# Mutating a nanobody against a helical face of a PINc protein

This site poses a problem of mixed chemistry: a binder must cover exposed aliphatic and aromatic side chains while accommodating the arginines, histidines and glutamines among them. The target is the bacterial putative nucleotide binding protein PINc, or possibly one domain of it, and the binder is a 118-residue nanobody. Every statement about binding here rests on computed structures and outcomes, not on experiment.

Target sequence: MIAVVFDTGVVISAIGWHGPAHRCLSLVAQRRCRLLLSAEINAEYESRVPAVLAQEAPQANALGALEWLRAKALWVEPAPLGRQRSRDVKDERFLAAALAGNAKAIVTYDNDLLVLQKPFGVHMLKPAAFLVWIEGQE

Starting nanobody: QVQLVEYGGGSVQAGGYLRLSCVASGSILSEYDMGWYRQAPGKERELVASITIVGLTDYADSVKGRFTISRDNAKNTVYLQMNSLKPEDTAVYYCAAIDDLNDRPAYWGQGTQVTVSS

Folding the sequences together gives this model.
Amino acid sequence: MIAVVFDTGVVISAIGWHGPAHRCLSLVAQRRCRLLLSAEINAEYESRVPAVLAQEAPQANALGALEWLRAKALWVEPAPLGRQRSRDVKDERFLAAALAGNAKAIVTYDNDLLVLQKPFGVHMLKPAAFLVWIEGQE
Amino acid sequence: QVQLVEYGGGSVQAGGYLRLSCVASGSILSEYDMGWYRQAPGKERELVASITIVGLTDYADSVKGRFTISRDNAKNTVYLQMNSLKPEDTAVYYCAAIDDLNDRPAYWGQGTQVTVSS
């Protein structure tokens, strides 16, 4: 089963609206891929997802959705990245979790991650691109 | 195998209300978006209301403000509260597990008849 990491913007979009990000969550729900989570990533989800959705999609049940997501995820202890770093230190938590859990992809809207393309053999994909890419991984 | 069973259909006068229940087998509610569809005689089956695995709801324009979809994961049940019923709401109502990846239902219930008399 392919392991993946979602950045926070993808989780926000997946919970608040129908669309490609929500379809990425449906893959996790149906065990077509497995979501990795770490303490640092979960802390970022807890601080940012409810705050953004309260403003932009107040009908969404952000707390219930995060509870569901934590129950579905495989928890990992982040791997050290050595001397390599992203341009934004906050992005390192996603790379560290991906490396620790042997993820094949990080699903993201963040251009700082997307410009890296394939660090450590990990694909950096927007949600729509991930949906196309994962069909080829069968 | 997935099983979906609808309850709560029946006959009611216009302006009345009904509550439909759909009891699902296994872990279906944590794995699929859920929907209520209806089919009137001679018409195609249409989506009435949906609820995602994370609780986001959507409604057909013809029922918005009158119908409410909800879920109770502890009971493996999806509900459709139907208020201010009209004769044009008369149909067989089906619970469905929606495969969002294909934008189509993967599993259907047997259906329950709702009849609204004027």
């Amino acid at each position: 089963m392919i392991a993946v990491v979602f950045d926070t913007g993808v989780v926000i979009s997946a919970i608040g609206w129908h669309g490609p990000a929500h379809r990425c969550l449906s893959l996790v729900a149906q065990r077509r891929c497995r979501l990795l989570l770490s303490a640092e990533i979960n802390a970022e989800y807890e601080s940012r997802v409810p705050a953004v959705l309260a403003q932009e999609a107040p009908q969404a049940n952000a707390l219930g959705a995060l509870e569901w997501l934590r129950a579905k995820a495989l928890w990992v202890e982040p791997a050290p990245l050595g001397r390599q770093r992203s341009r934004d230190v906050k992005d390192e938590r996603f790379l560290a979790a991906a490396l620790a859990g042997n993820a094949k992809a990080i699903v993201t809207y963040d251009n700082d991650l997307l410009v890296l393309q394939k660090p450590f053999g990990v694909h950096m994909l927007k949600p729509a691109a991930f949906l196309v890419w994962i069909e080829g991984q069968e | 195998q997935v099983q979906l069973v609808e309850y709560g259909g029946g006959s009611v006068q216009a302006g009345g209300y009904l509550r439909l229940s759909c009891v699902a087998s296994g872990s279906i509610l944590s794995e699929y978006d859920m929907g209520w569809y209806r089919q009137a005689p001679g018409k195609e089956r249409e989506l009435v209301a949906s609820i995602t695995i994370v609780g986001l709801t959507d409604y057909a324009d013809s029922v918005k403000g009158r119908f409410t979809i909800s879920r109770d994961n502890a009971k493996n049940t999806v509900y459709l509260q139907m208020n201010s019923l009209k004769p044009e709401d008369t149909a067989v109502y089906y619970c469905a597990a929606i495969d969002d990846l294909n934008d189509r239902p993967a599993y259907w219930g047997q259906g329950t008849q709702v009849t609204v008399s004027s």

Numbering is sequential along each chain and follows no antibody scheme. In the starting model, the binder's CDR1 lies against target Ala29, Gln30, Arg31 and Trp68. CDR2 covers target Trp17, His18, His22, Leu25, Ala65 and Trp68, and CDR3 meets target Arg23, Ser26 and Leu27. Each trial mutates the best design so far, called the incumbent, and is compared with it. Mutations are always in the binder.

## Trial 1: Val54 to Thr, Asp100 to His

Val54 to Thr with Asp100 to His is predicted to be harmful. In the incumbent, Val54 in CDR2 rests on target Ala65, while Asp100 in CDR3 only grazes target His22, Arg23 and Ser26. The variant has no reliable pose. Either a hydroxyl in a nonpolar contact or a bulky ring at position 100 could be responsible.

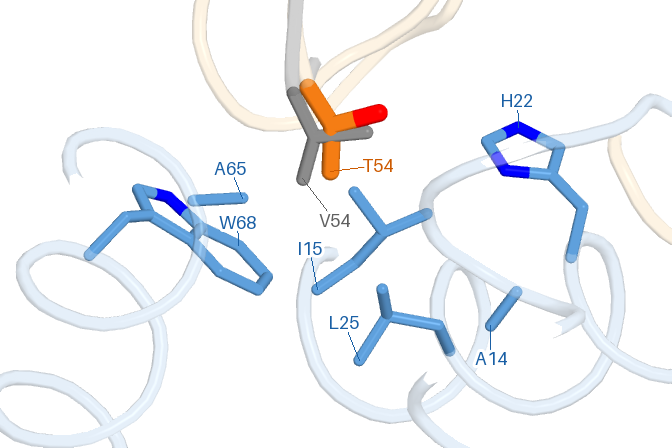
Val54 to Thr near target Leu25, Ala65 and Trp68, with the old side chain gray, the new one orange and target residues blue. In every panel, a dashed line is a polar contact in that particular model; the text goes by what most predictions agree on, which may be fewer bonds.

## Trial 2: Ser30 to Gly, Leu101 to Phe

Ser30 to Gly with Leu101 to Phe scores below the incumbent. Ser30 makes a backbone hydrogen bond to target Trp68, and Leu101 packs against target Arg23, Ser26 and Leu27. Glycine may loosen CDR1 and phenylalanine may crowd CDR3, but the variant's placement is too uncertain to tell.

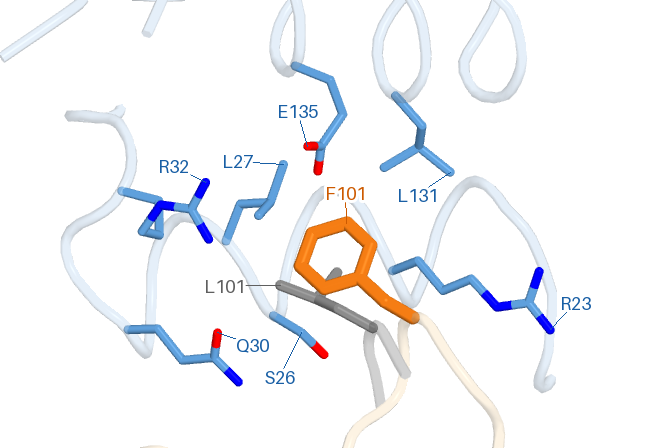
Leu101 to Phe beside target Arg23, Ser26 and Leu27.

## Trial 3: Asp33 to Thr

Asp33 to Thr is predicted to be harmless but brings no gain. The aspartate's hydrogen bond to target His22 disappears, and threonine finds no lasting partner, while binder Leu56 picks up target Gly16. The bond appears dispensable, or its loss is offset. Asp33 stays.

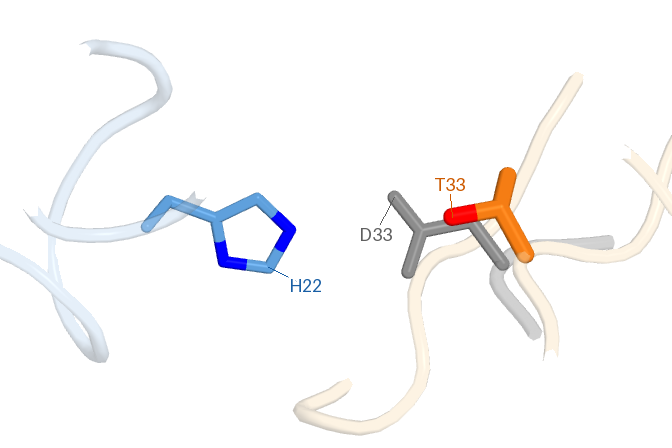
Asp33 to Thr beside target His22.

## Trial 4: Ile53 to Tyr

Ile53 to Tyr has a strongly negative predicted effect. The isoleucine sits among target His22, Leu25 and Trp68, and with tyrosine the model settles on no dependable arrangement. A long, rigid ring probably cannot fit a space that suits a compact aliphatic group.

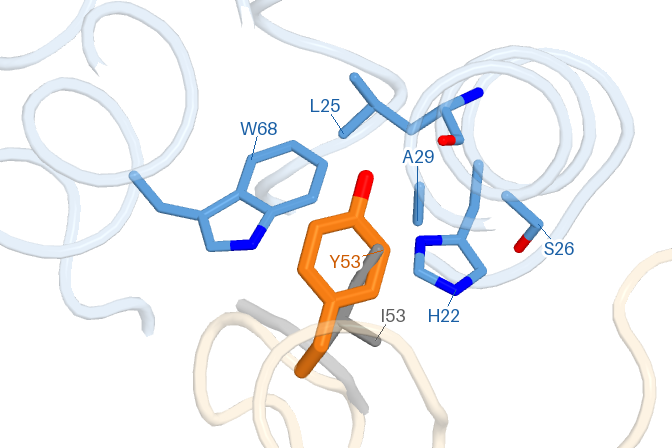
Ile53 to Tyr, overlaid on the earlier design's pose, among target His22, Leu25 and Trp68.

## Trial 5: Leu101 to Phe

Leu101 to Phe alone comes out behind in the prediction. Leucine's packing on target Arg23, Ser26 and Leu27 gives way to an uncertain pose. Both residues are hydrophobic, so size or shape is the likely problem. This mutation could explain Trial 2 without any contribution from Gly30.

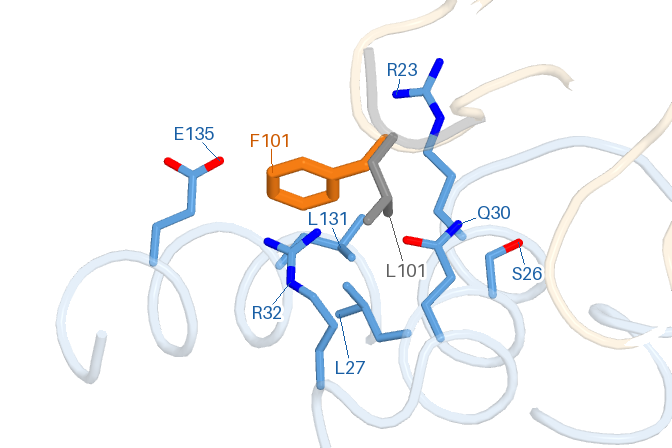
Leu101 to Phe near target Arg23, Leu27 and Leu131.

## Trial 6: Glu31 to Gln, Asp58 to Tyr, Asp103 to Ile

Glu31 to Gln, Asp58 to Tyr and Asp103 to Ile together score below the incumbent. Binder Glu31 touches target Ala29 and forms a salt bridge with target Arg31, Asp103 pairs with target Arg23, and Asp58 skims target His18. Removing both salt bridges may explain why no firm pose emerges, although the three effects cannot be separated.

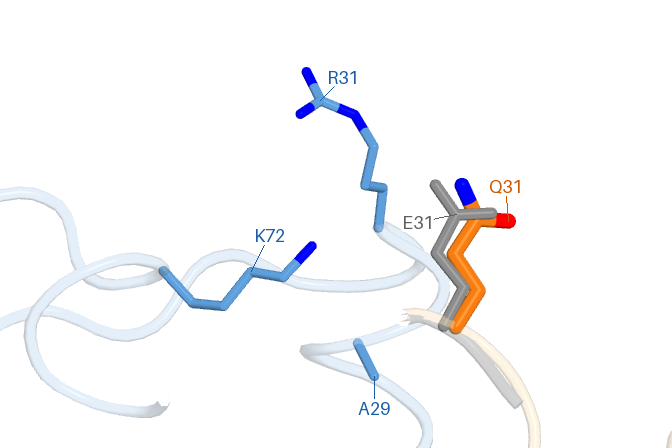
Glu31 to Gln near target Ala29, Arg31 and Lys72.

## Trial 7: Ser30 to Glu, Glu31 to Met, Leu101 to Tyr

Ser30 to Glu, Glu31 to Met and Leu101 to Tyr are jointly predicted to be very harmful. With no trustworthy pose, the fate of Ser30's backbone bond to target Trp68 is unknown. Methionine cannot keep the salt bridge to target Arg31, and tyrosine places another ring where phenylalanine fares poorly. Either could contribute.

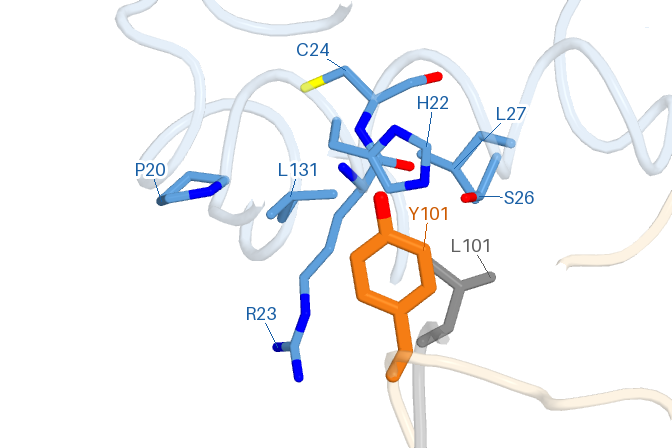
Leu101 to Tyr, overlaid on the earlier design's pose, near target Arg23, Ser26 and Leu27.

## Trial 8: Asp100 to Ser

Asp100 to Ser is predicted to be helpful, and the variant becomes the incumbent. Where aspartate hardly engages the surface, serine makes a backbone hydrogen bond to target Arg23, packs against target Ser26 and Leu27, and hydrogen-bonds to target Gln30. Binder Leu101 also gains a backbone bond to that arginine, while binder Asp103 loses its salt bridge to it. A small, neutral residue seems to let CDR3 settle closer to the helix.

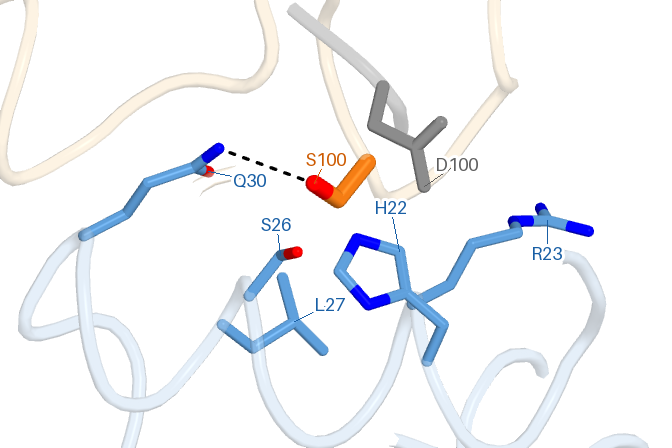
Asp100 to Ser among target Arg23, Ser26, Leu27 and Gln30.

## Trial 9: Tyr32 to Arg, Leu56 to Tyr, Ile98 to Glu

Tyr32 to Arg, Leu56 to Tyr and Ile98 to Glu come out far behind in the prediction. In the incumbent, binder Tyr32 leans on target Gln30, Ile98 brushes the same residue, and Leu56 lies against target Trp17 and His18. The variant cannot be placed with confidence. It adds two charges and a larger ring at once, so the cause is unresolved.

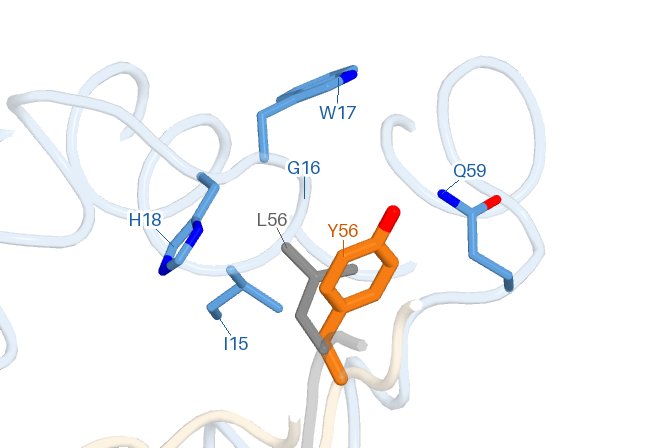
Leu56 to Tyr beside target Gly16, Trp17 and His18.

## Trial 10: Asn102 to Arg

Asn102 to Arg has a positive predicted effect and is carried forward. Asparagine scarcely reaches target Arg23, whereas the longer arginine forms a salt bridge with target Glu135, and binder Leu101 gains packing on target Leu131. These additions apparently outweigh the new positive charge's proximity to target Arg32.

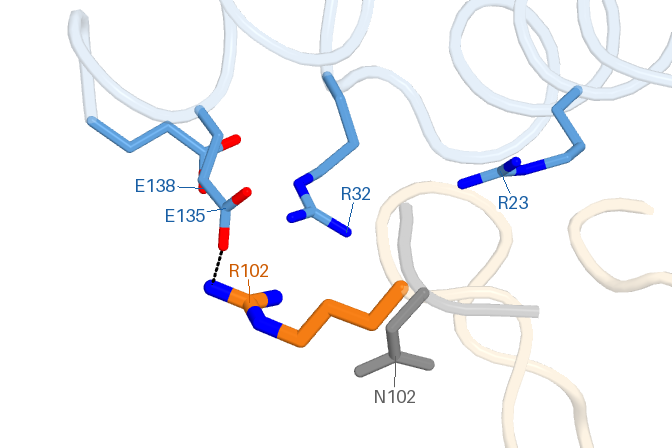
Asn102 to Arg near target Arg32 and Glu135.

## Trial 11: Ser30 to Glu, Leu101 to Val, Asp103 to Leu

Ser30 to Glu, Leu101 to Val and Asp103 to Leu score above the incumbent, and all three are kept. Ser30, by now only grazing target Ala29, gives way to a glutamate that pairs with target Lys72. Val101 keeps the backbone bond to target Arg23 and the contact with Leu27, exchanging target Arg32, Leu131 and Glu135 for Ser26. Leu103 packs on target Arg23 as aspartate does, and may better suit the arginine's aliphatic stem.

Elsewhere, binder Val54 gains target Leu25 and binder Asp99 bonds to target Gln30. Binder Glu31, Tyr32 and Asp33 lose contacts with target Ala29, Gln30 and Ser26, respectively. No single mutation can claim the improvement.

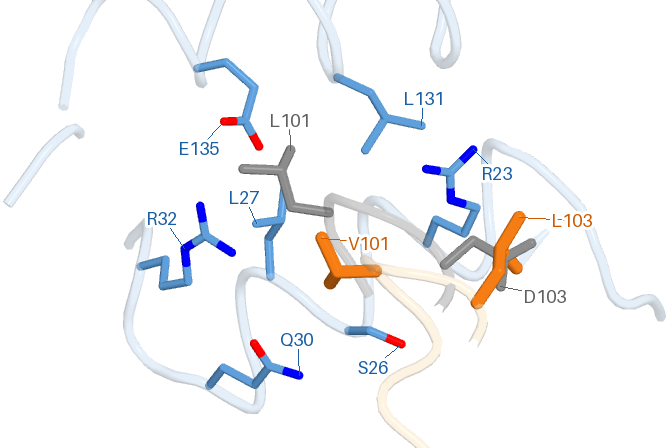
Leu101 to Val and Asp103 to Leu near target Arg23, Ser26 and Leu27.

## Trial 12: Ser100 to Thr, Val101 to Leu, Leu103 to Asp

Ser100 to Thr, Val101 to Leu and Leu103 to Asp have a large negative predicted effect. Positions 100 and 101 keep their backbone bonds to target Arg23. Thr100 adds a bond to target Ser26, and Leu101 again reaches target Leu131 and Glu135. However, Asp103 holds no stable contact, and binder Asp99 loses target Gln30. Those losses may matter more than the added contacts.

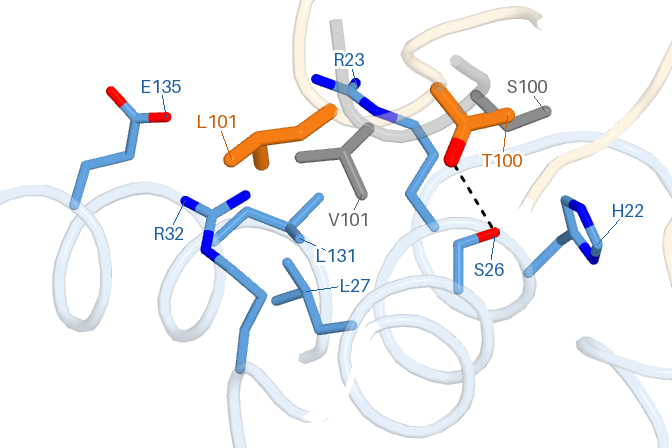
Val101 to Leu and Ser100 to Thr near target Arg23, Ser26 and Leu27.

## Trial 13: Glu30 to Ile, Val54 to Gln, Asp58 to Gln

Glu30 to Ile, Val54 to Gln and Asp58 to Gln score far below the incumbent. Ile30 trades the salt bridge with target Lys72 for a backbone bond to target Trp68. Gln54 retains target Leu25 and Ala65 but swaps Trp68 for Ile15, and Gln58 packs on target His18. Binder Ile53 loses target Leu25, and binder Asp99 loses target Gln30. The missing ion pair and a polar amide in a nonpolar patch are both plausible costs.

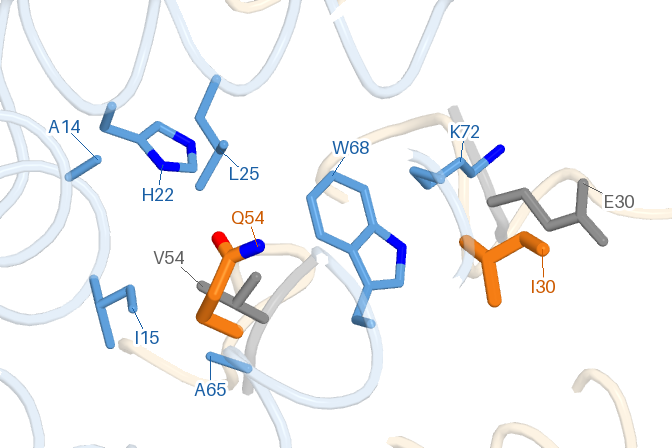
Val54 to Gln and Glu30 to Ile near target Leu25, Ala65, Trp68 and Lys72.

## Trial 14: Tyr32 to Lys, Leu103 to Ile

Tyr32 to Lys with Leu103 to Ile is predicted to be highly harmful. Local contacts explain little: position 32 still skims target Gln30, and position 103 still packs on target Arg23. The losses lie elsewhere, in binder Asp33's packing on target His22 and binder Ser100's backbone bond to target Arg23, which suggests that the loops shift.

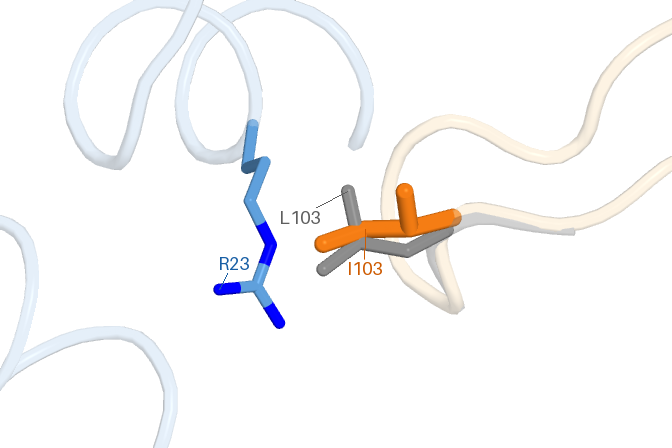
Leu103 to Ile beside target Arg23.

## Trial 15: Glu30 to Ile, Leu103 to Met

Glu30 to Ile with Leu103 to Met comes out well behind in the prediction. Met103 preserves the packing on target Arg23, but Ile30 gives up the salt bridge and only brushes target Ala29, Trp68 and Lys72. Binder Tyr32 regains target Gln30, while binder Val54 loses target Leu25. Ile30 is shared with Trial 13, which casts suspicion on it without isolating it.

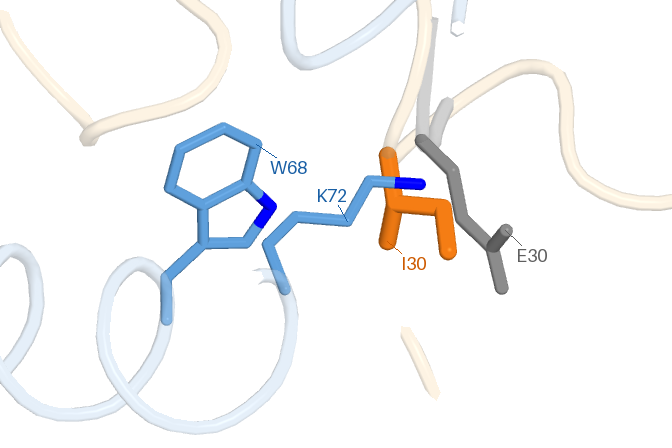
Glu30 to Ile beside target Trp68 and Lys72.

## Trial 16: Leu56 to Gln

Leu56 to Gln scores far below the incumbent. Leucine packs against target Gly16 and Trp17, whereas glutamine makes only glancing contact with target Ile15, Gly16, Gln59 and Ala60. Binder Val54 also loses target Leu25. A nonpolar side chain at position 56 probably helps seat the rest of CDR2.

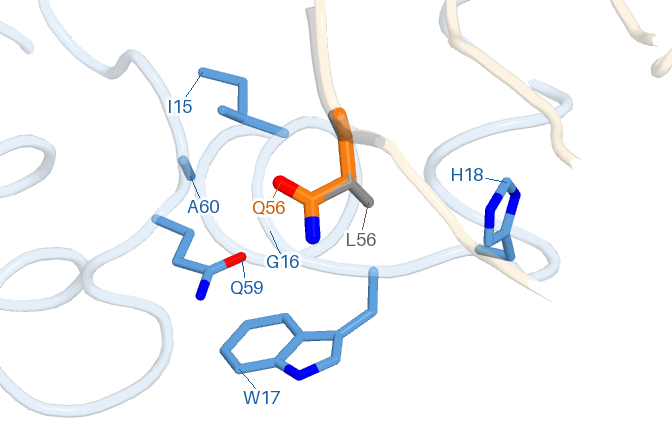
Leu56 to Gln near target Gly16, Trp17, Gln59 and Ala60.

## Trial 17: Asp58 to Asn, Pro105 to Val

Asp58 to Asn with Pro105 to Val is predicted to be helpful, and both are retained. The contacts do not explain the gain: position 58 grazes target His18 before and after, and position 105 has no lasting target partner in either design. Removing a charge or freeing the CDR3 backbone might act indirectly.

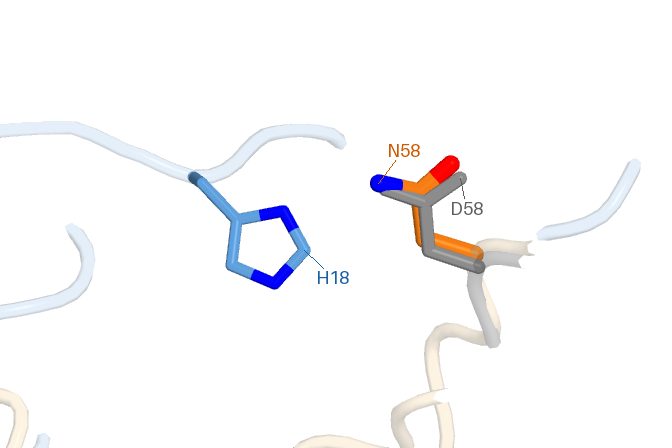
Asp58 to Asn beside target His18.

## The resulting design

The Trial 17 variant is the best overall. It scores far above the starting nanobody, and its interface is predicted with confidence. It carries Ser30 to Glu, Asp58 to Asn, Asp100 to Ser, Leu101 to Val, Asn102 to Arg, Asp103 to Leu and Pro105 to Val.

Final nanobody: QVQLVEYGGGSVQAGGYLRLSCVASGSILEEYDMGWYRQAPGKERELVASITIVGLTNYADSVKGRFTISRDNAKNTVYLQMNSLKPEDTAVYYCAAIDSVRLRVAYWGQGTQVTVSS

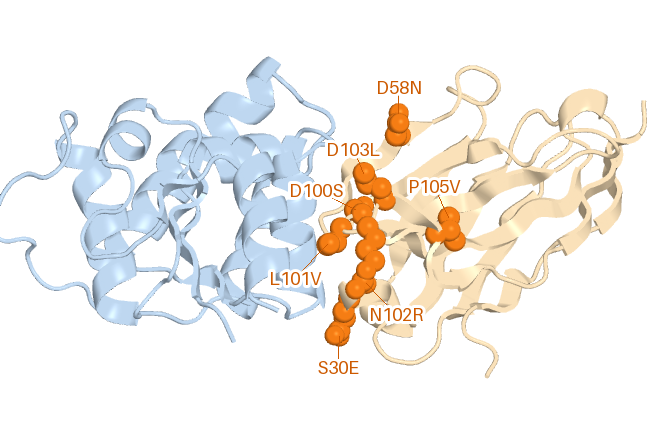
The whole final complex, with the target pale blue, the binder pale orange and side chains that differ from the start as orange spheres.

## What this target wants from a binder

The predictions favor aliphatic side chains in CDR2: Ile53 and Val54 on the target patch formed by Leu25, Ala65 and Trp68, and Leu56 against target Gly16, Trp17 and Ala60. Binder Thr52 and Asp33 cover target His22, although threonine serves about equally at position 33.

In CDR3, they favor a small, neutral Ser100 and a compact Val101, both making backbone bonds to target Arg23. Val101 also covers target Ser26 and Leu27, Leu103 lies along target Arg23, and binder Asp99 bonds to target Gln30. Binder Arg102 is favored, as is Glu30 in combination, but their salt bridges to target Glu135 and Lys72 are not among the final model's contacts, so those pairings are less certain than the packing.

The clearest changes to avoid, each predicted to be harmful on its own, are tyrosine at binder position 53, phenylalanine at 101 and glutamine at 56. Polar residues at 54, basic residues at 32 and isoleucine at 30 also accompany poorer predictions, but only alongside other mutations.